The starting design was a 63-residue minibinder that laid two helices across a CBS domain-containing protein from an Alphaproteobacteria bacterium.

The target sequence was: MRVSELMLRDVTLVPAEDTVQNAARAIADIDTRVILVGAEDRVAGLLTIRDILIRLVAAGLHPTATPVSQVMSSSLFTCTEEDTAEDVAERMAEHRIEQMPVLDAGGRLVGLITRHAAETLLAPSTAP

The binder began as: HKLIISKKEYEDTRELYLKLMIKYLRDEKESEYADEEELKRNIKDLKKAFKAFIKFEKEYENQ

The two are predicted to dock like this:
């Protein structure tokens, strides 16, 4: 199965200049583990709950005064719509990735694949 | 230098921090990748975040 068949298509980008408060609301209000950071369908980074708790809350920074770019993770793994779910699941397991952005040939964000979705096809089933 | 925030902003931020800490614990419980050392580190980091959260509440009370 291809990534395009399993990916979530309705994916929100948060601007890197936005406040952590606004981005954290997006994480808390949407049942997701990550928020993608970027603009105009280009991803600049990821923001996780751990990023916020460690890099903002534990660091004593205020969410209304701290831009997302200060706390986000800018090193990210991506895949394409044409990648196989098996290959993506292997990369996600190797790098301990729960969610991965899906880009088109032009580098534009077109979706998000979850580890659960990618791994569902790797679990053998005897059901009809 | 003290941060001045409204009561509404304080209450919204406090609720958000609590939701994020609870969600973080739930997500760690559901992770199949976490090993014992990573879990210990994550718990230690969560304790630091909680201590900072308590300090945030105290600073608001004193503004």
């Amino acid at each position: 199965m291809r990534v395009s068949e399993l990916m979530l298509r309705d994916v929100t980008l948060v601007p890197a200049e936005d406040t952590v408060q606004n981005a954290a609301r997006a994480i808390a209000d949407i049942d997701t583990r990550v928020i993608l950071v970027g603009a105009e369908d280009r991803v600049a980074g990821l923001l996780t709950i751990r990023d916020i708790l460690i890099r903002l809350v534990a660091a004593g920074l205020h969410p209304t005064a701290t831009p997302v770019s200060q706390v986000m993770s800018s090193s990210l793994f991506t895949c394409t719509e044409e990648d196989t779910a098996e290959d993506v699941a292997e990369r996600m397991a190797e790098h301990r990735i729960e969610q991965m952005p899906v880009l088109d040939a032009g580098g534009r964000l077109v979706g998000l694949i979850t580890r659960h979705a990618a791994e569902t096809l790797l679990a053998p089933s005897t059901a009809p | 230098h003290k941060l001045i925030i409204s009561k509404k902003e304080y209450e919204d931020t406090r609720e958000l921090y609590l939701k994020l800490m609870i969600k973080y614990l739930r997500d760690e419980k559901e992770s199949e990748y976490a090993d014992e050392e990573e879990l210990k580190r994550n718990i230690k980091d969560l304790k630091k975040a909680f201590k900072a959260f308590i300090k945030f509440e105290k600073e608001y009370e004193n503004q």

Its helices covered a hydrophobic patch around target Ile49, Leu53 and Val57, while the loop between them reached target Arg96 and Arg115. All structures and binding changes here were computed, not measured.

We began with Thr13→Tyr + Leu16→Met in the binder's first helix, where the old residues touched target Pro63 and Ala24, respectively. In this binder, the pair boosted predicted binding and became the working design. Tyr13 added target Val57, and Met16 added target Gln21 and Pro63. Longer side chains probably covered more surface, though neither mutation was tested alone.

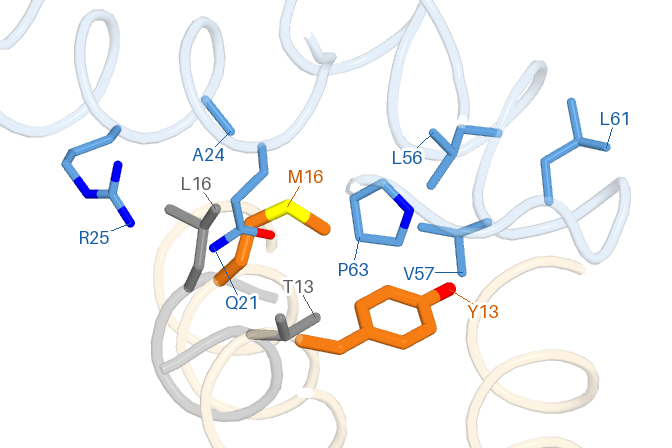
Leu16→Met + Thr13→Tyr near target Gln21, Ala24, Val57 and Pro63, with old side chains gray, new ones orange and target residues blue. The close-ups each come from a single predicted structure, whose polar contacts are dashed; the text counts only contacts that most of the models share.

Round two tried Phe56→Ala in the second helix, where the ring lay against target His62. With this mutation included, the binder was expected to fall far short of the working design. It could no longer be placed reliably on the target, suggesting that the ring anchored this end of the interface.

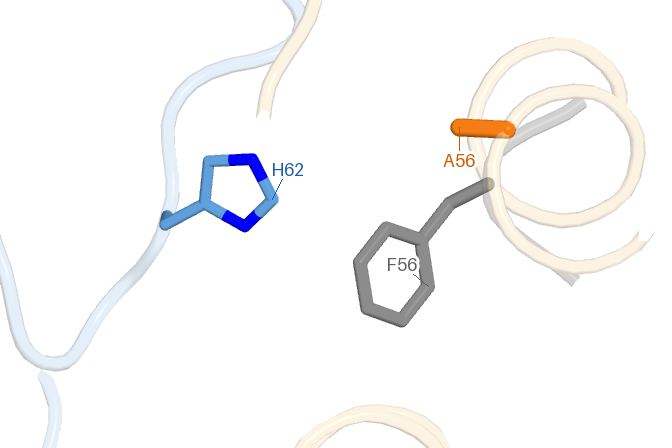
Phe56→Ala beside target His62, laid onto the earlier design's pose.

Next came Tyr24→Gln, at a first-helix position touching target Ile49 and Leu53. With it, the modelled complex seemed more tightly bound, and the mutation was carried forward. Gln24 kept both contacts and added target Arg50. A slimmer, polar side chain may have better suited this border between hydrophobic and charged surface.

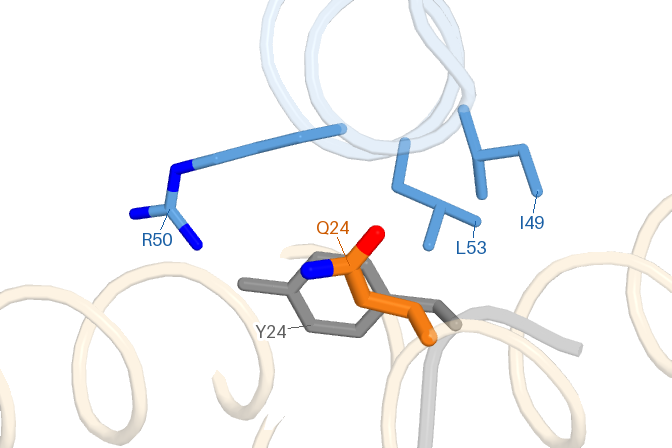
Tyr24→Gln with target Ile49, Arg50 and Leu53.

Round four made Lys48→Ser, at a second-helix residue that grazed target Ala58. Neither the variant nor the working design was predicted to be the better binder, so lysine stayed. Serine grazed the same residue, as might be expected of a peripheral position.

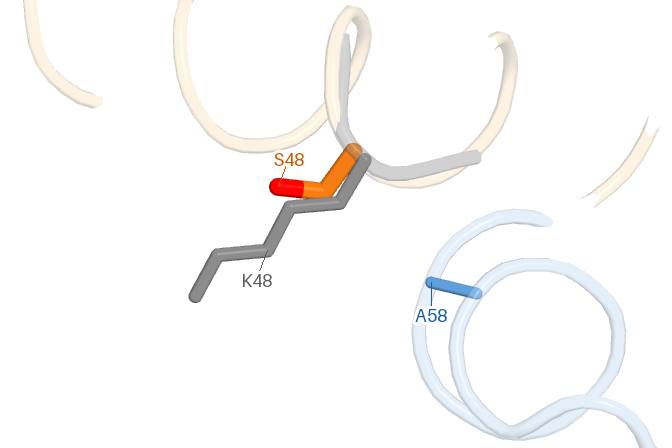
Lys48→Ser beside target Ala58.

Round five combined Leu20→Val + Phe53→Met. The leucine sat against target Ile49, Ile52 and Leu53, while the phenylalanine only brushed target Val57. Relative to the working design, predicted binding was far worse. Val20 no longer reached target Ile52, and Met53 remained marginal. The shorter valine may have left a gap, although losing the ring could also have disturbed the binder's own packing.

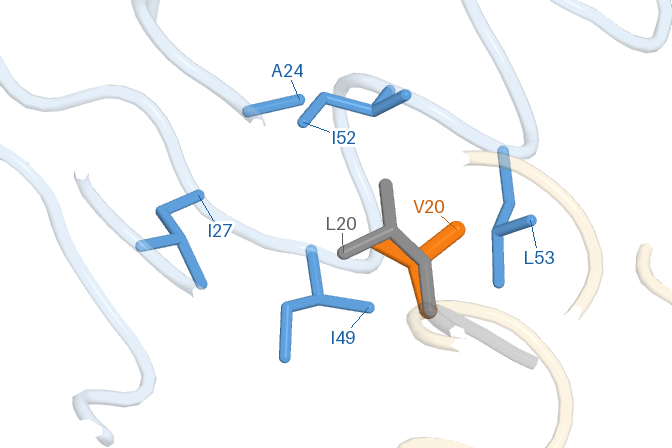
Leu20→Val among target Ala24, Ile49, Ile52 and Leu53.

Round six brought Leu20→Asp + Leu46→Ala + Ala49→Phe + Phe56→Ser. The first three positions all touched target Leu53, and the fourth met target His62. Together they sharply reduced computed binding, leaving no dependable docking arrangement. A buried charge, crowding from the new phenylalanine and removal of the ring at binder position 56 were all plausible causes.

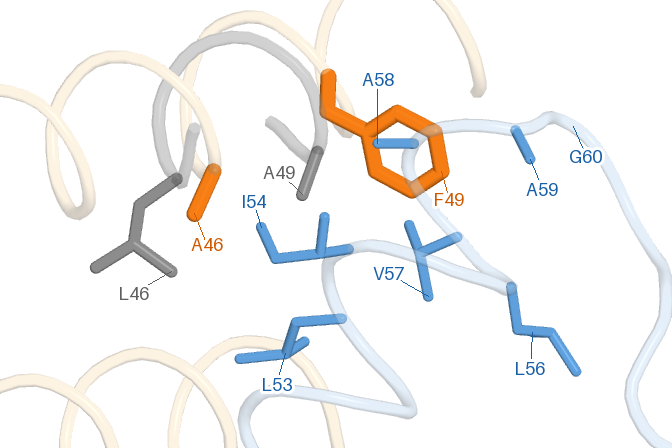
Ala49→Phe + Leu46→Ala near target Leu53, Val57 and Ala58, laid onto the earlier pose.

Then came Tyr13→Glu + Tyr17→Lys + Gln24→Ile + Phe56→Leu, at residues whose target partners included Pro63, Val57, Arg50 and His62, respectively. Carrying this set, the binder was predicted to underperform the working design badly. Its placement became uncertain, perhaps because two charges now faced hydrophobic surface and three aromatic rings were gone.

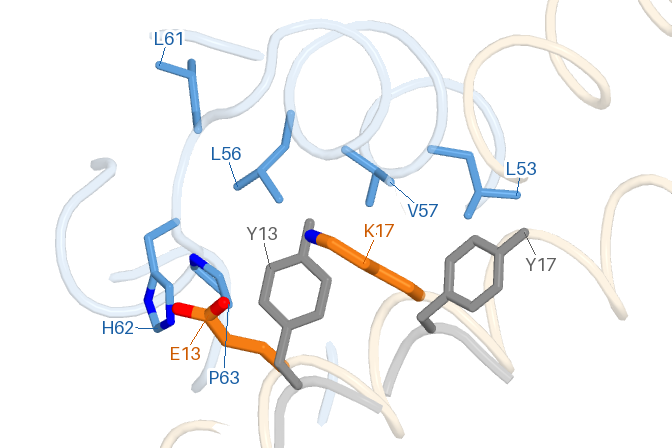
Tyr13→Glu + Tyr17→Lys near target Leu53, Val57 and Pro63, laid onto the earlier pose.

Round eight tried Met21→Tyr + Tyr33→Val + Glu38→Ser + Phe56→Ser. Met21 touched target Leu53, the loop's Tyr33 and nearby Glu38 engaged target Arg96, and Phe56 met target His62. The modelled complex seemed far more loosely bound, and no clear binding geometry emerged. Losing the binder's Phe56 might have sufficed, so this said little about the other mutations.

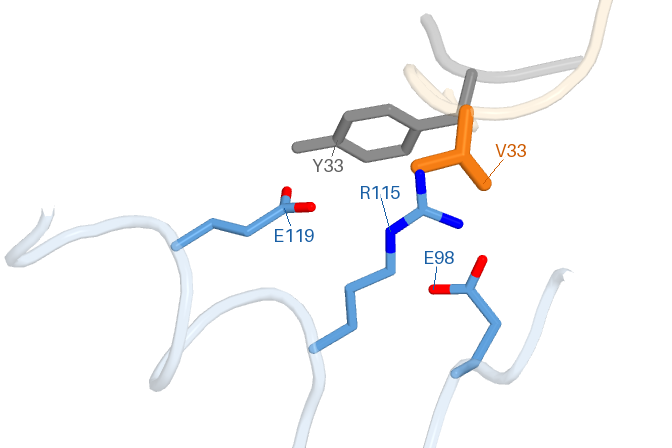
Tyr33→Val near target Glu98, Arg115 and Glu119, laid onto the earlier pose.

Round nine used Met21→Tyr + Gln24→Glu + Tyr33→Asp + Asn42→Val. Met21 and Gln24 shared target Leu53, Tyr33 lay against target Arg115, and Asn42 hydrogen-bonded to target Arg50. Of the two designs, the better predicted binder was the working design. Tyr21 barely reached target Leu53 and Asp33 had no lasting contact, while Glu24 and Val42 kept their neighbours. Binder Leu20 and Leu46 also lost target Leu53, so thinner packing there may have contributed.

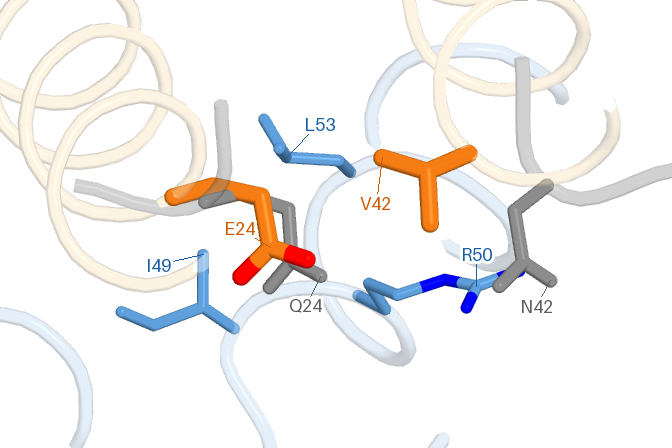
Gln24→Glu + Asn42→Val with target Ile49, Arg50 and Leu53.

Round ten made Glu38→Gln in the second helix, where the acid formed a salt bridge with target Arg96. Relative to the working design, predicted binding was about the same, and glutamate stayed. Gln38 found no steady partner, suggesting that the bridge was worth little, as is common for charge pairs exposed to water.

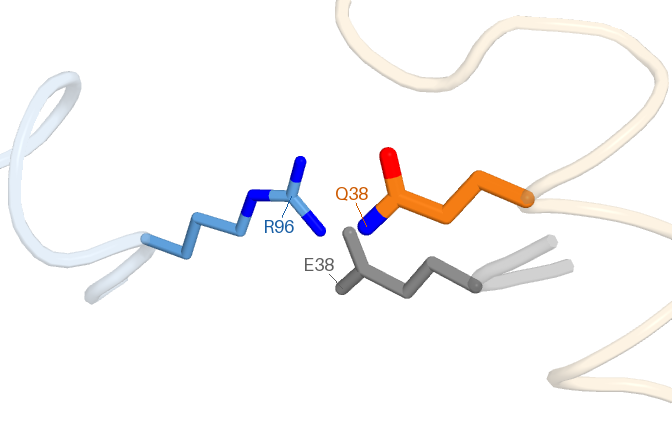
Glu38→Gln beside target Arg96.

Round eleven combined Tyr17→Phe + Asn42→Val + Ala49→Ser + Phe56→Tyr. Tyr17 and Ala49 rested on target Leu53 and Val57, Asn42 bonded to target Arg50, and Phe56 met target His62. In this binder, the set boosted predicted binding, and all four joined the working design. Each kept those partners, although Val42 offered packing without a hydrogen bond. Binder Tyr13 gained contact with target Leu56 and a hydrogen bond to the backbone of target Leu61. The helices may have settled into a better fit, but no single mutation could take the credit.

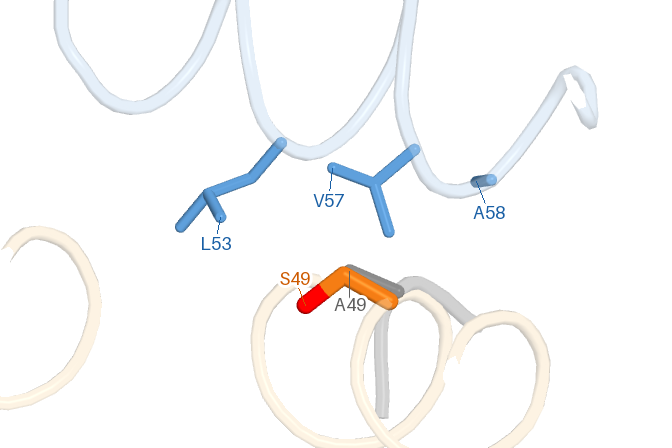
Ala49→Ser with target Leu53, Val57 and Ala58.

Next was Lys48→Leu, where the lysine now rested on target Ala58. With leucine included, the binder was expected to track the working design closely, and the mutation was not kept. Leu48 made the same contact, so extra hydrophobicity apparently bought nothing here.

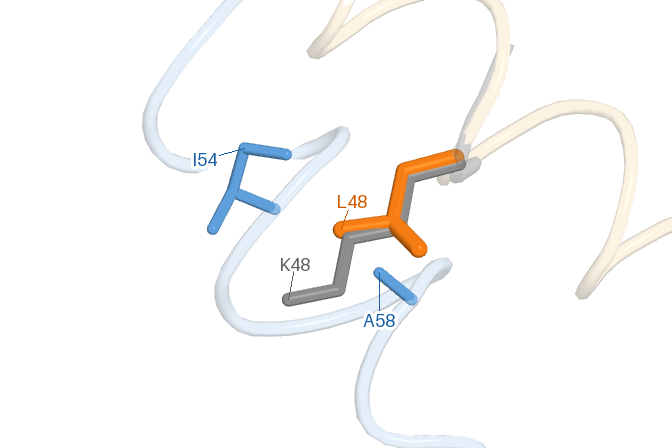
Lys48→Leu near target Ile54 and Ala58.

Round thirteen tried Ile5→Val + Asp27→Asn + Val42→Ser + Ala52→Ile. Ile5 had no regular partner, and the others touched target Arg33, Arg50 and Ala58, respectively. With these mutations, the modelled complex seemed much more loosely bound. Asn27 and Ser42 hydrogen-bonded to their arginines, but binder Tyr13 lost target Leu56, Val57 and Leu61. Perhaps the bulkier Ile52, still against target Ala58, pushed that end away.

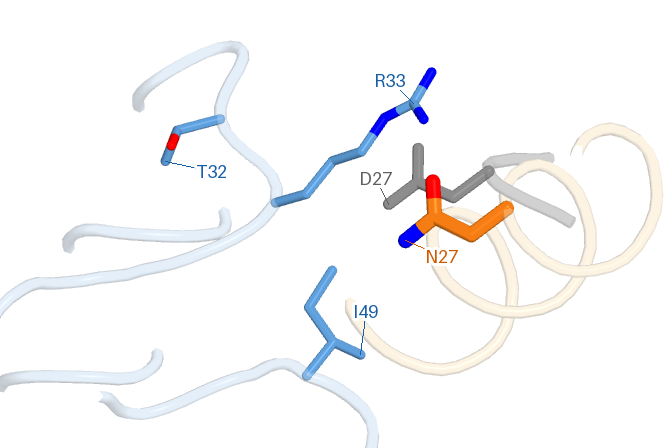
Asp27→Asn near target Thr32, Arg33 and Ile49.

Round fourteen brought Phe17→Ala + Asp27→Glu + Asp45→Gly + Ala52→Met. Phe17 covered target Leu53 and Val57, Asp27 met target Arg33, Asp45 paired with target Arg50, and Ala52 touched target Ala58. The better predicted binder was the working design, by a wide margin. The variant had no trustworthy placement, possibly because it gave up a central ring and a salt bridge while putting glycine in a helix.

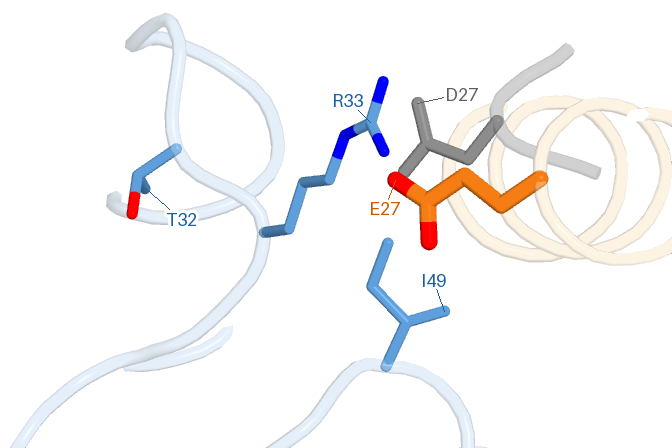
Asp27→Glu near target Thr32, Arg33 and Ile49.

Round fifteen made Ser31→Asp + Tyr33→Asp + Glu38→Asp + Arg41→Gln, in and just beyond the loop. Ser31 hydrogen-bonded to target Glu98, and Tyr33 touched target Ala93, Arg96, Glu98 and Arg115. Glu38 now paired with target Arg50, which Arg41 only brushed. Computed binding roughly matched the working design, which stayed. Asp31 and Asp33 sat near like charges, target Glu98 and Glu119, and the other two barely reached the target. Binder Glu30 gained a salt bridge to target Arg33, but the contacts did not really explain such tolerance.

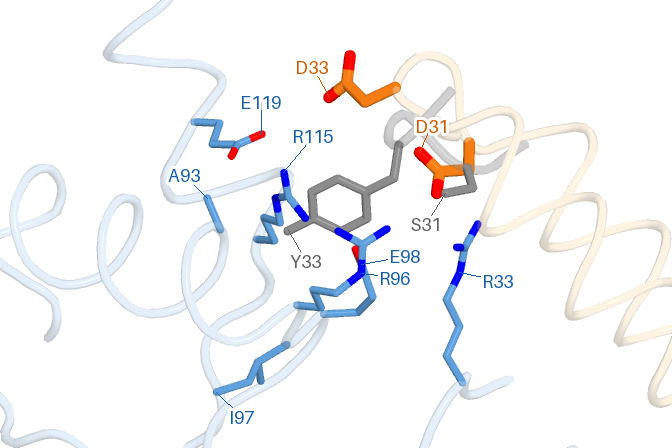
Tyr33→Asp + Ser31→Asp near target Arg96, Glu98, Arg115 and Glu119.

Then came Phe53→Tyr + Tyr56→Gln, where the first ring skimmed target Val57 and the second lay on target His62. The pair greatly reduced predicted binding, and the binder's position became unclear. The likeliest reason was again the missing ring at binder position 56, though the added hydroxyl on Tyr53 could have contributed.

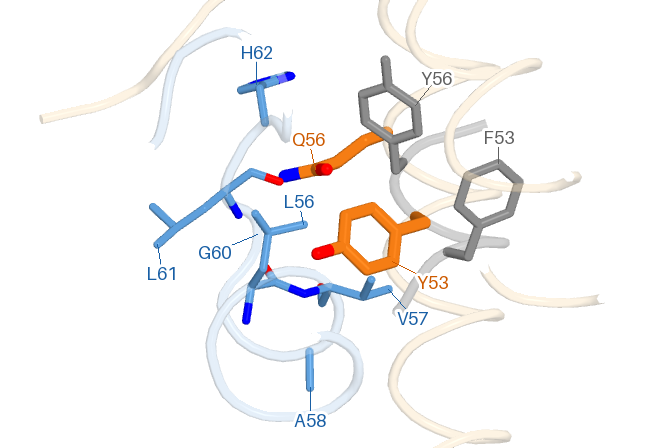
Phe53→Tyr + Tyr56→Gln near target Val57 and His62, laid onto the earlier pose.

Round seventeen paired Met21→Ile + Glu32→Tyr. The methionine touched target Leu53, and the loop glutamate formed a salt bridge with target Arg115. With both included, the binder was expected to trail far behind the working design. Ile21 kept its contact, Tyr32 traded the bridge for packing against target Glu119, and binder Tyr13 lost target Leu56, Val57 and Leu61. Either the branched isoleucine or the lost charge could have shifted the binder.

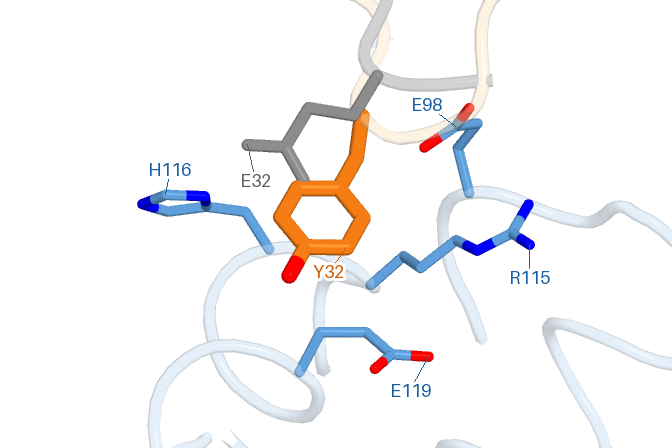
Glu32→Tyr near target Glu98, Arg115, His116 and Glu119.

Round eighteen tried Glu9→Leu + Lys23→Arg + Tyr33→Lys + Asp35→Asn. Glu9 grazed target His62, Lys23 and Asp35 formed salt bridges with target Asp31 and Arg96, respectively, and Tyr33 bonded to target Arg115. The modelled complex seemed far more loosely bound. Leu9 stayed marginal, Arg23 kept a bond to the backbone of target Thr32 but lost the bridge, and both loop residues lost steady contact. Poorer charge matching was a plausible cause.

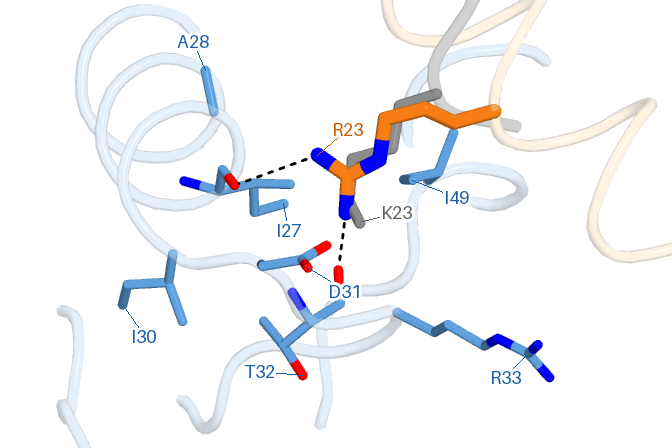
Lys23→Arg among target Ile27, Asp31, Thr32 and Ile49.

Round nineteen combined Arg26→Pro + Glu32→Ala + Tyr33→Asp + Val42→Leu. Arg26 had no stable target partner, Glu32 and Tyr33 engaged target Arg115, and Val42 touched target Arg50. Of the two designs, the working design was by far the better predicted binder. The variant could not be positioned with confidence. Proline may have broken the first helix, compounding the loss of the glutamate's salt bridge.

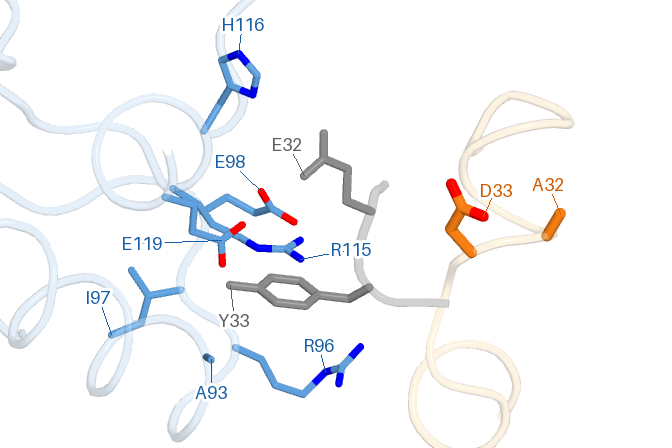
Tyr33→Asp + Glu32→Ala near target Arg96, Arg115 and Glu119, laid onto the earlier pose.

The best design overall was therefore the one from round eleven, predicted to bind far better than the start. It carried Thr13→Tyr + Leu16→Met + Tyr17→Phe + Tyr24→Gln + Asn42→Val + Ala49→Ser + Phe56→Tyr.

Its sequence was: HKLIISKKEYEDYREMFLKLMIKQLRDEKESEYADEEELKRVIKDLKKSFKAFIKYEKEYENQ

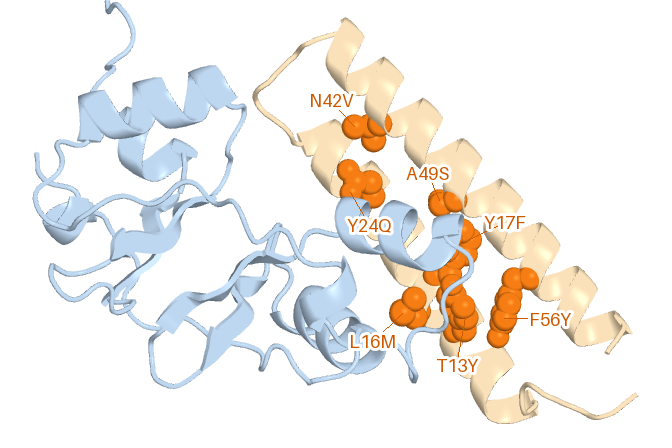
The whole final complex, with the target pale blue, the binder pale orange and side chains that differ from the start as orange spheres.

So what did this target want? The predictions favored an aromatic ring at binder position 56 against target His62, and large, mostly nonpolar side chains at binder positions 13, 16, 17 and 20, spanning target Ala24, Ile49, Leu53, Val57 and Pro63. They preferred glutamine to tyrosine at binder position 24, beside target Arg50. Less certainly, because these changed only in groups, they favored keeping binder positions 49 and 52 small, retaining Met21, and pairing binder Lys23, Glu32 and Asp45 with target Asp31, Arg115 and Arg50, respectively.

Binder positions 38 and 48 were forgiving, and even Tyr33 was replaceable in one setting. What the predictions argued against was removing the ring at position 56, shortening or charging the side chains over the hydrophobic patch, and probably putting proline or glycine into the helices.